Q: The target is the regulatory protein AsnC from Pseudomonadota.
Target sequence: MKRLDLLDETDRQLISLLQVNARESIAELARKLGVARTTIIARIERLEKNETITGYTVKLGQNVLSSELNAYVGITVQPKSNQAVVVELERIPEIQLLCAVSGEFDYVAWVKAINPEQLDHLLNQIGNIDGVMKTTTSIVLARKIDRSAT
Starting binder, a 91-residue minibinder: DRERREELVRILEVIWRRVRRMYRELRRRGRASRRMRREYRRLRRLFREFRRRLRGGRLTDAEFFAEIKRLIRRAFRLYAEFQRELRRRRQ

Backbone model:
Amino acid sequence: MKRLDLLDETDRQLISLLQVNARESIAELARKLGVARTTIIARIERLEKNETITGYTVKLGQNVLSSELNAYVGITVQPKSNQAVVVELERIPEIQLLCAVSGEFDYVAWVKAINPEQLDHLLNQIGNIDGVMKTTTSIVLARKIDRSAT
Amino acid sequence: DRERREELVRILEVIWRRVRRMYRELRRRGRASRRMRREYRRLRRLFREFRRRLRGGRLTDAEFFAEIKRLIRRAFRLYAEFQRELRRRRQ
Repeated sequence: MKRLDLLDETDRQLISLLQVNARESIAELARKLGVARTTIIARIERLEKNETITGYTVKLGQNVLSSELNAYVGITVQPKSNQAVVVELERIPEIQLLCAVSGEFDYVAWVKAINPEQLDHLLNQIGNIDGVMKTTTSIVLARKIDRSAT
Repeated sequence: DRERREELVRILEVIWRRVRRMYRELRRRGRASRRMRREYRRLRRLFREFRRRLRGGRLTDAEFFAEIKRLIRRAFRLYAEFQRELRRRRQ
């Protein structure tokens, strides 16, 4: 595992540019970073060979993605029920990400549902887990910036 | 974008039906507080007004998203509150 803070500044900037647009030309990368094209080529090859860059992917438009619905669910849990609740949440495959967080909630879950009826069932299921005190659901209305996997 | 707006309306309608069902159950058990009844009736009025405007008027995308966001937030707040109240007798 490589830490980004162990890369030089040019490598970090190059990675950032590629994360925004992996198809940006070598010429544009060189111009934006103020280095020679051969330097960009060599740096990319090294980052790939040493597995700092392990691959590239595509981001799909909302009109191409399935009709899946995305929601973020804040979960507040009774004291001493945290582990039991996490075990139950792990059994729900529609939860794509579960984070323990500081602040108002104990956890935030990213949930994907294929339709509104499944979303309703998932929210009901989560809210009925023993030890769950409160849930707060936010439906994703639009993705304003998306630099991660969907 | 008409398809996206229609999908959000479907989400609101599904959640609203659940809220209504839970409210009726709370009323049947005598567990719907004065505050819960007031909040439910307010949401019901707002939802009917929204549907009327949607059917009869021209809502810009900005107006639509502002109103649907407001309604969805209120609906989920009641959803969670009513669900928690119904659970108290089953623990």
Everything said here about structure or binding comes from computer prediction, not from measurement. What is the expected binding outcome of arginine 4 to phenylalanine, near the start of the binder's helix 1?

A: Probably improved binding. In the starting sequence, Arg4 has no contact that can be modelled with confidence. In the variant, Phe4 is predicted to rest against the target's Leu141, in a loop. A likely reason is that an aromatic ring suits a greasy leucine better than a charged side chain does. The mutation is kept, so this variant becomes the parent sequence.

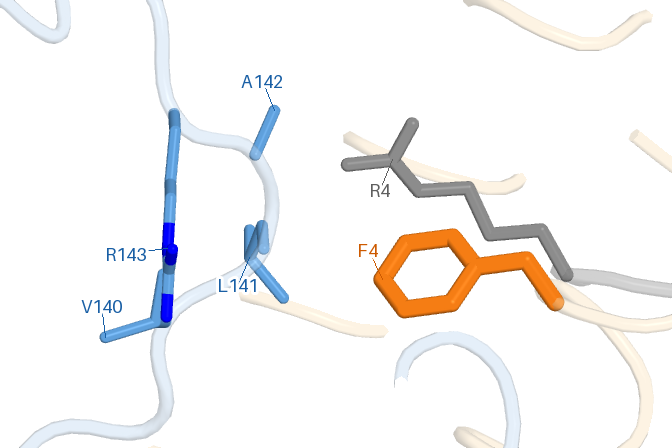
Arginine 4 to phenylalanine, with the old side chain in gray, the new one in orange and target residues including Val140 and Leu141 in blue. Here and below, any dashes link polar atoms that lie close in one sampled model; some don't hold up in repeat predictions, and the text doesn't count them.

Q: What's the predicted binding outcome of two mutations made together, valine 14 to leucine in helix 1 and arginine 87 to lysine in helix 3?

A: An improvement, and a large one. Leu14 touches the same target helix residues as Val14 did: Pro116, Glu117 and Asp120. Lys87 keeps side-chain hydrogen bonds to the target's backbone at Gly127 and Val132, loses the one at Ile129, and swaps contact with Asn128 for Met133. Elsewhere, the binder's Phe4 gains Leu69, Ile11 gains Leu119 and Arg10 gains a salt bridge with Glu117, while Arg17 loses its salt bridge with Glu117 and Tyr79 its hydrogen bonds with Asp120. The added nonpolar contact may explain part of the gain, but the two mutations can't be separated. Both are carried forward.

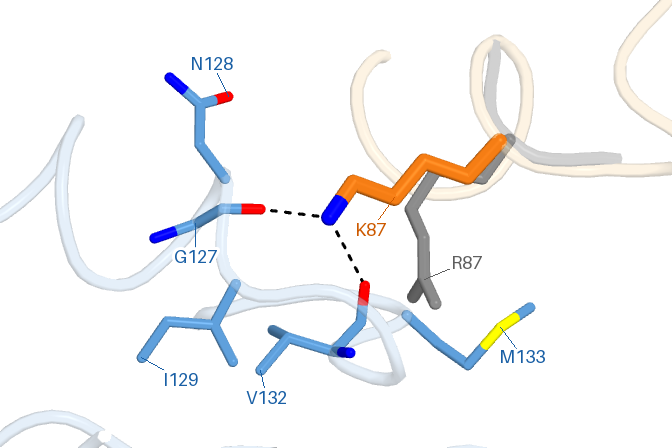
Arginine 87 to lysine, with the old binder laid onto the new pose, near the target's Gly127, Ile129, Val132 and Met133.

Q: Could you give me your verdict on phenylalanine 76 to isoleucine with arginine 84 to glutamine, both in helix 3: a help, a hindrance, or neither for binding the target?

A: A hindrance, by prediction. In the parent sequence, Phe76 lies against the target's Leu123, Thr137 and Ile139. Ile76 keeps Thr137 and picks up Thr136, but loses both nonpolar partners, perhaps because it is smaller than phenylalanine. Arg84 sits against the target's Lys134 despite their matching positive charges; Gln84 removes that clash of charge but makes only slight contact there. Which mutation does the harm is unresolved. The parent sequence stays.

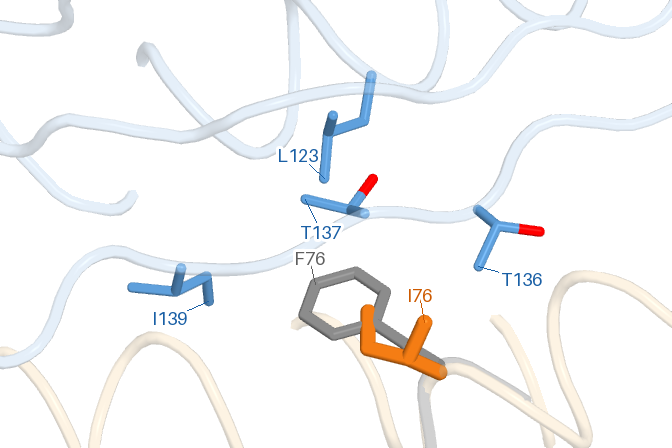
Phenylalanine 76 to isoleucine, beside the target's Leu123, Thr136, Thr137 and Ile139.

Q: Does the glutamic acid 7 to glutamine variant, changed in helix 1, weaken or strengthen the binder's association with the target?

A: It strengthens it, according to the predictions. The contacts look the same before and after: residue 7 lies against the target's Leu69 and Pro116. What changes is the charge. Both neighbors are nonpolar, so an uncharged glutamine probably costs less to bury there than a negative glutamic acid. Gln7 joins the parent sequence.

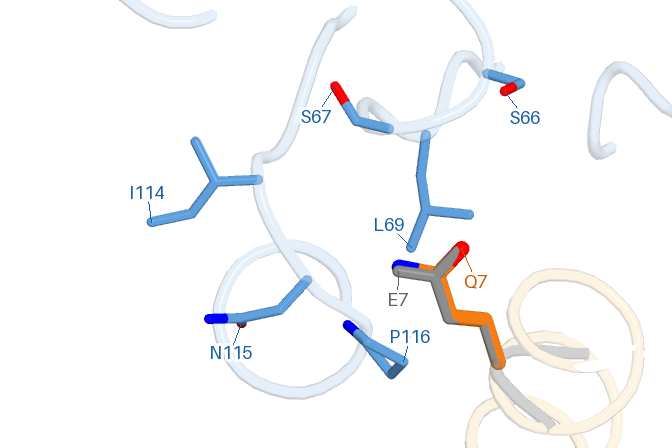
Glutamic acid 7 to glutamine, near the target's Leu69 and Pro116.

Q: What is the expected binding outcome of phenylalanine 76 to tyrosine?

A: Probably diminished binding. Tyr76 still reaches the target's Leu123, Thr137 and Ile139, so the contacts themselves don't explain the loss. Tyrosine differs from phenylalanine only by a hydroxyl, and that polar group may be poorly placed beside leucine and isoleucine. Phe76 stays in the parent sequence.

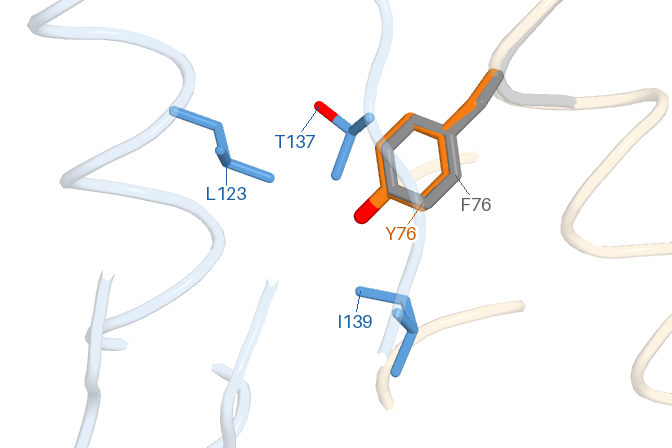
Phenylalanine 76 to tyrosine, beside the target's Leu123, Thr137 and Ile139.

Q: What's the predicted outcome of glutamic acid 3 to serine, in the loop before helix 1, together with arginine 84 to glutamic acid in helix 3?

A: An improvement. Position 3 has no steady contact with the target before or after. At position 84, a positive side chain facing the target's positive Lys134 becomes a negative one that forms a salt bridge with it. The binder's Arg2 also gains a salt bridge with the target's Glu117. Matching opposite charges at Lys134 is the likeliest reason, though a contribution from Ser3 can't be ruled out. Both mutations enter the parent sequence.

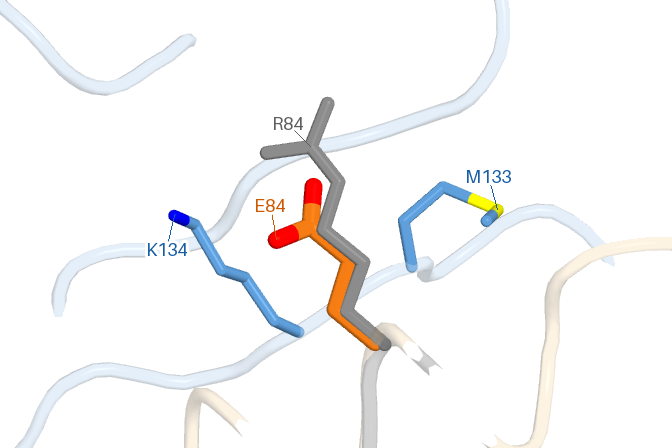
Arginine 84 to glutamic acid, beside the target's Met133 and Lys134.

Q: Your verdict on arginine 18 to glutamic acid, in helix 1: a help, a hindrance, or neither?

A: A hindrance, and a severe one by prediction. In the parent sequence, Arg18 lies along the target's Asp120 and Asn124, with a salt bridge to the first and a hydrogen bond to the second. For Glu18, no contact can be modelled with confidence. The mutation puts a negative charge where the target already has one, so repulsion from Asp120 probably replaces attraction. Arg18 stays.

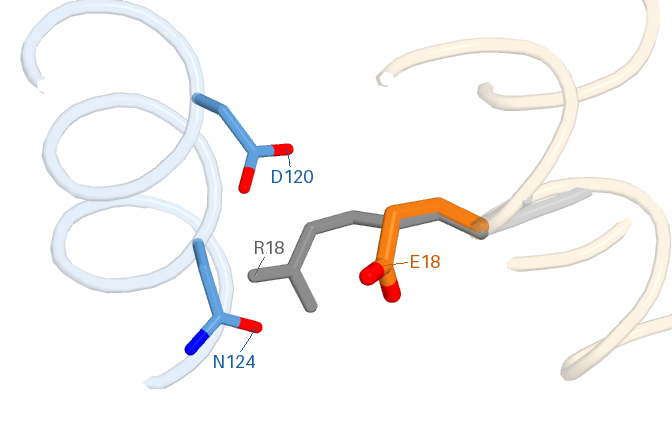
Arginine 18 to glutamic acid, with the variant laid onto the earlier design's pose, near the target's Asp120 and Asn124.

Q: Does arginine 2 to histidine, in the loop before helix 1, weaken or strengthen the association with the target?

A: It does neither, as far as the predictions show. Arg2 forms a salt bridge with the target's Glu117, and His2 has no steady contact. Losing that bridge at so little predicted cost suggests it contributes little, perhaps because the binder's Arg10 can also pair with Glu117. The parent sequence keeps Arg2.

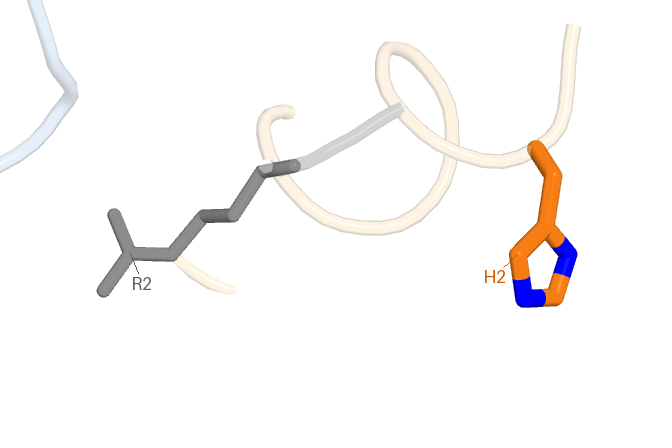
Arginine 2 to histidine, with the old binder laid onto the new pose; no target residue is close enough to be drawn.

Q: What is the expected outcome of isoleucine 11 to valine in helix 1, combined with alanine 75 to glycine in helix 3?

A: Probably unchanged binding. Ile11 touches the target's Leu69, Pro116, Leu119 and Ile139; the shorter Val11 keeps only Pro116 and Ile139. Position 75 makes no steady contact either way, and the binder's Arg18 loses its packing against Asp120. Fewer contacts without a clear penalty is something the contacts don't explain. The parent sequence is unchanged.

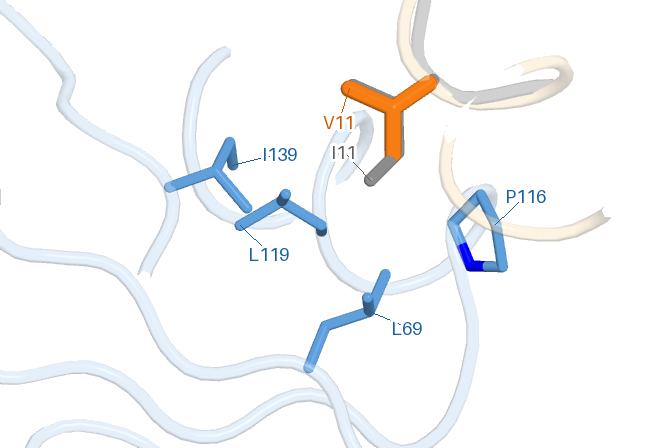
Isoleucine 11 to valine, near the target's Leu69, Pro116, Leu119 and Ile139.

Q: What's the predicted outcome of phenylalanine 76 to tyrosine when it comes with alanine 80 to glycine, one turn further along helix 3?

A: No meaningful shift. Tyr76 again keeps Leu123, Thr137 and Ile139 of the target. Gly80 still grazes Lys134 and Thr135 but no longer Thr136, and the binder's Glu84 loses its salt bridge with Lys134. Tyrosine 76 alone was predicted to be harmful in an earlier parent sequence, so its cost may be modest or depend on its surroundings. Neither mutation is adopted.

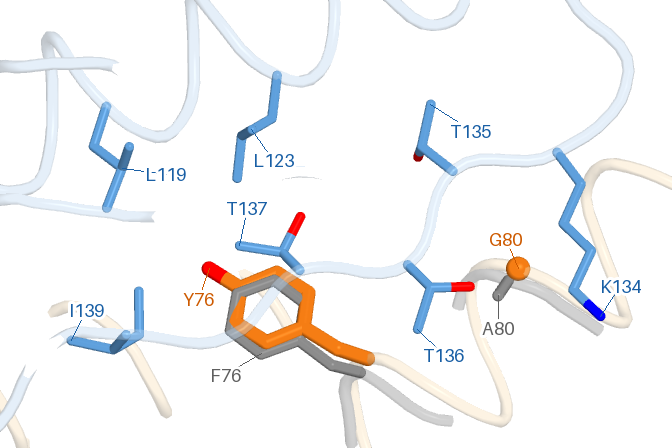
Phenylalanine 76 to tyrosine and alanine 80 to glycine, near target residues including Leu123, Lys134, Thr137 and Ile139.

Q: Leucine 14 to isoleucine with isoleucine 15 to phenylalanine, both in helix 1: a help, a hindrance, or neither?

A: Neither, really, by prediction. Ile14 keeps Leu14's contacts with the target's Pro116, Glu117 and Asp120. Phe15 reaches Leu119, Asp120 and Leu123, where Ile15 had no steady contact. Meanwhile the binder's Arg18 loses its packing on Asp120 and Asn124 and its hydrogen bond to Asn124. The new aromatic contacts may simply be offset by those losses. The parent sequence stays.

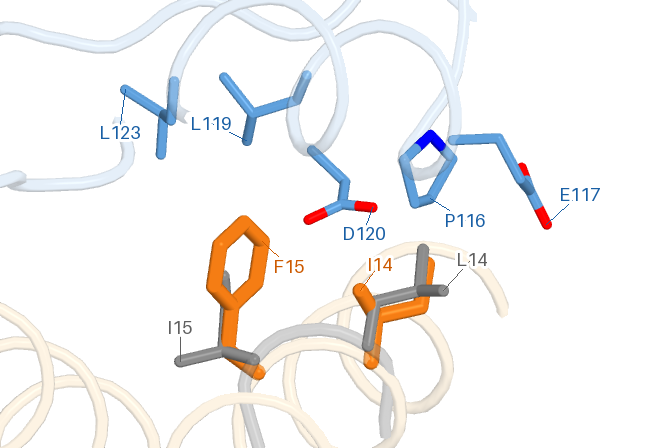
Leucine 14 to isoleucine and isoleucine 15 to phenylalanine, near the target's Pro116, Glu117, Leu119, Asp120 and Leu123.

Q: Does the variant with phenylalanine 4 to asparagine and phenylalanine 76 to glycine weaken or strengthen the association?

A: It weakens it, by a large predicted margin. Phe4 lies against the target's Leu69 and Leu141, while Asn4 only grazes Leu141. Phe76 covers Leu123, Thr137 and Ile139, while Gly76 has no side chain to reach them. Losing two aromatic rings from nonpolar surface is the probable cause, though their shares can't be divided. Both phenylalanines stay.

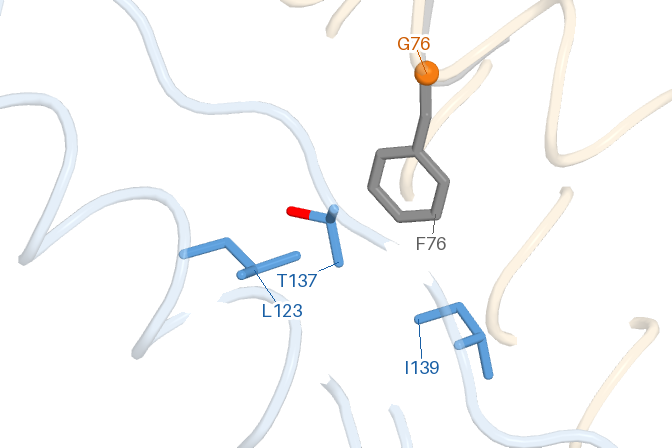
Phenylalanine 76 to glycine, near the target's Leu123, Thr137 and Ile139.

Q: What is the expected outcome of isoleucine 72 to valine with tyrosine 79 to lysine, both in helix 3?

A: Probably much diminished binding. Val72 actually sits more firmly on the target's Ile139 than Ile72 does. Tyr79 lightly touches Leu123, Asn124 and Thr135; Lys79 loses Thr135. Elsewhere, the binder's Ile11 trades Leu69 for Asp120, and Gln83 gains a hydrogen bond to Asn128 but loses its packing on Lys134 and its hydrogen bond to the backbone of Thr135. Swapping an aromatic ring for a charged chain may contribute, but these modest shifts don't fully account for so large a drop. The parent sequence stands.

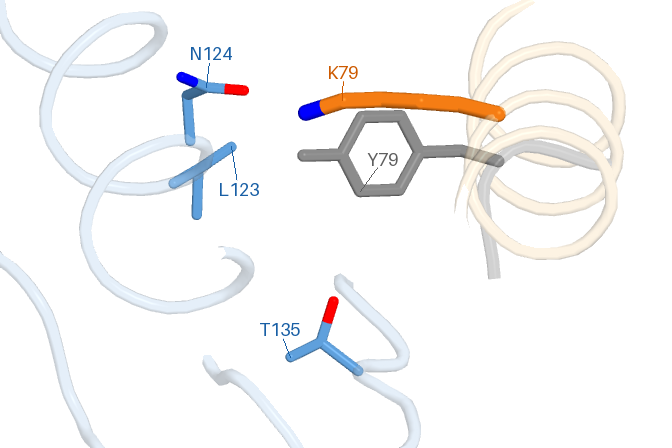
Tyrosine 79 to lysine, near the target's Leu123, Asn124 and Thr135.

Q: What's the predicted outcome of arginine 89 to glutamine, in the loop after helix 3?

A: No meaningful shift. Neither Arg89 nor Gln89 has a steady contact with the target, so removing this positive charge probably matters little to the interface. Arg89 remains.

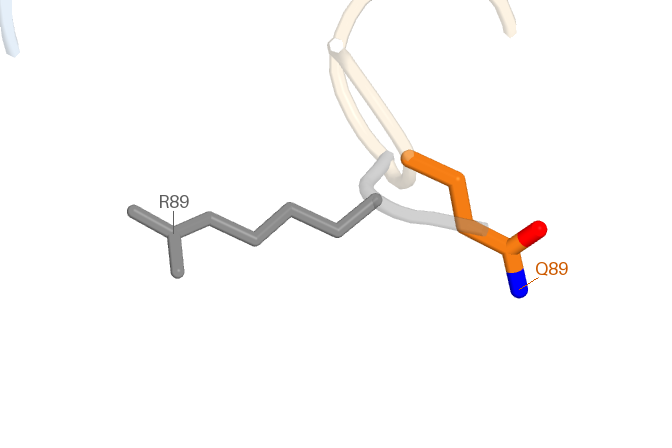
Arginine 89 to glutamine; no target residue is close enough to be drawn.

Q: And your verdict on arginine 18 to lysine with glutamine 83 to isoleucine, in helices 1 and 3?

A: A hindrance, again a large one by prediction. Lys18 keeps the salt bridge with the target's Asp120 and the hydrogen bond to Asn124, but loses the packing on both. Gln83 packs on Lys134 and hydrogen-bonds to Thr135, including its backbone; Ile83 has no steady contact. Glu84 also loses Lys134 and Lys87 loses Met133, while Gln7 gains Ser67. Isoleucine's inability to hydrogen-bond through its side chain is a likely factor, but the pair can't be untangled. Neither mutation is kept.

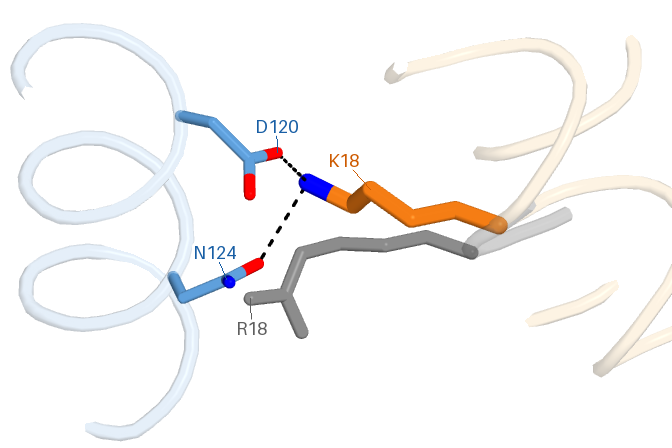
Arginine 18 to lysine, near the target's Asp120 and Asn124.

Q: Which sequence is the overall best, then?

A: The parent sequence as it now stands, with Ser3, Phe4, Gln7, Leu14, Glu84 and Lys87. It is predicted to bind far better than the starting sequence, with a confidently modelled interface.
Final sequence: DRSFREQLVRILELIWRRVRRMYRELRRRGRASRRMRREYRRLRRLFREFRRRLRGGRLTDAEFFAEIKRLIRRAFRLYAEFQEELKRRRQ

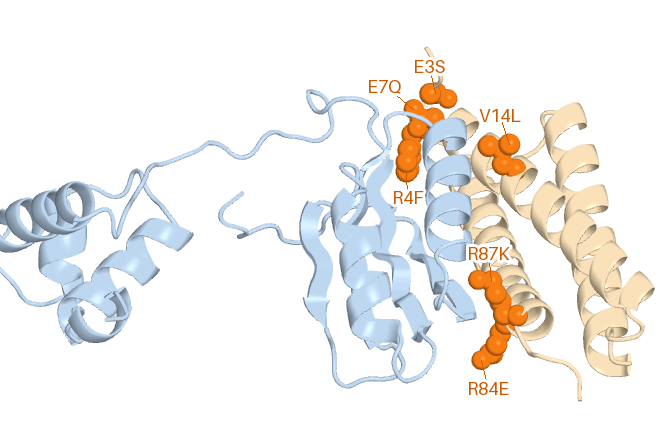
The whole final complex, with the target in pale blue, the binder in pale orange and the side chains that differ from the start as orange spheres.

Q: What does this target want from a binder?

A: The predictions favor two helices, 1 and 3, that pair nonpolar contacts with well-matched charges. Phenylalanine suits position 4, against the target's Leu69 and Leu141, and position 76, against Leu123, Thr137 and Ile139. At 76, avoid glycine and be wary of isoleucine, though both were tested only in pairs; tyrosine is doubtful. An uncharged glutamine suits position 7, beside Leu69 and Pro116.

Position 18 needs a positive charge facing Asp120. Arginine is favored, glutamic acid is strongly disfavored, and lysine is unproven because it came with the loss of Gln83. That glutamine is worth keeping for its contacts with Lys134 and Thr135. Position 84 favors a negative side chain opposite Lys134. Leu14 and Lys87 arrived together in a large gain, so their separate value is unknown, and lysine at 79 looks risky, though it was tested only alongside valine 72. Positions 2 and 89 appear tolerant of the single changes tried.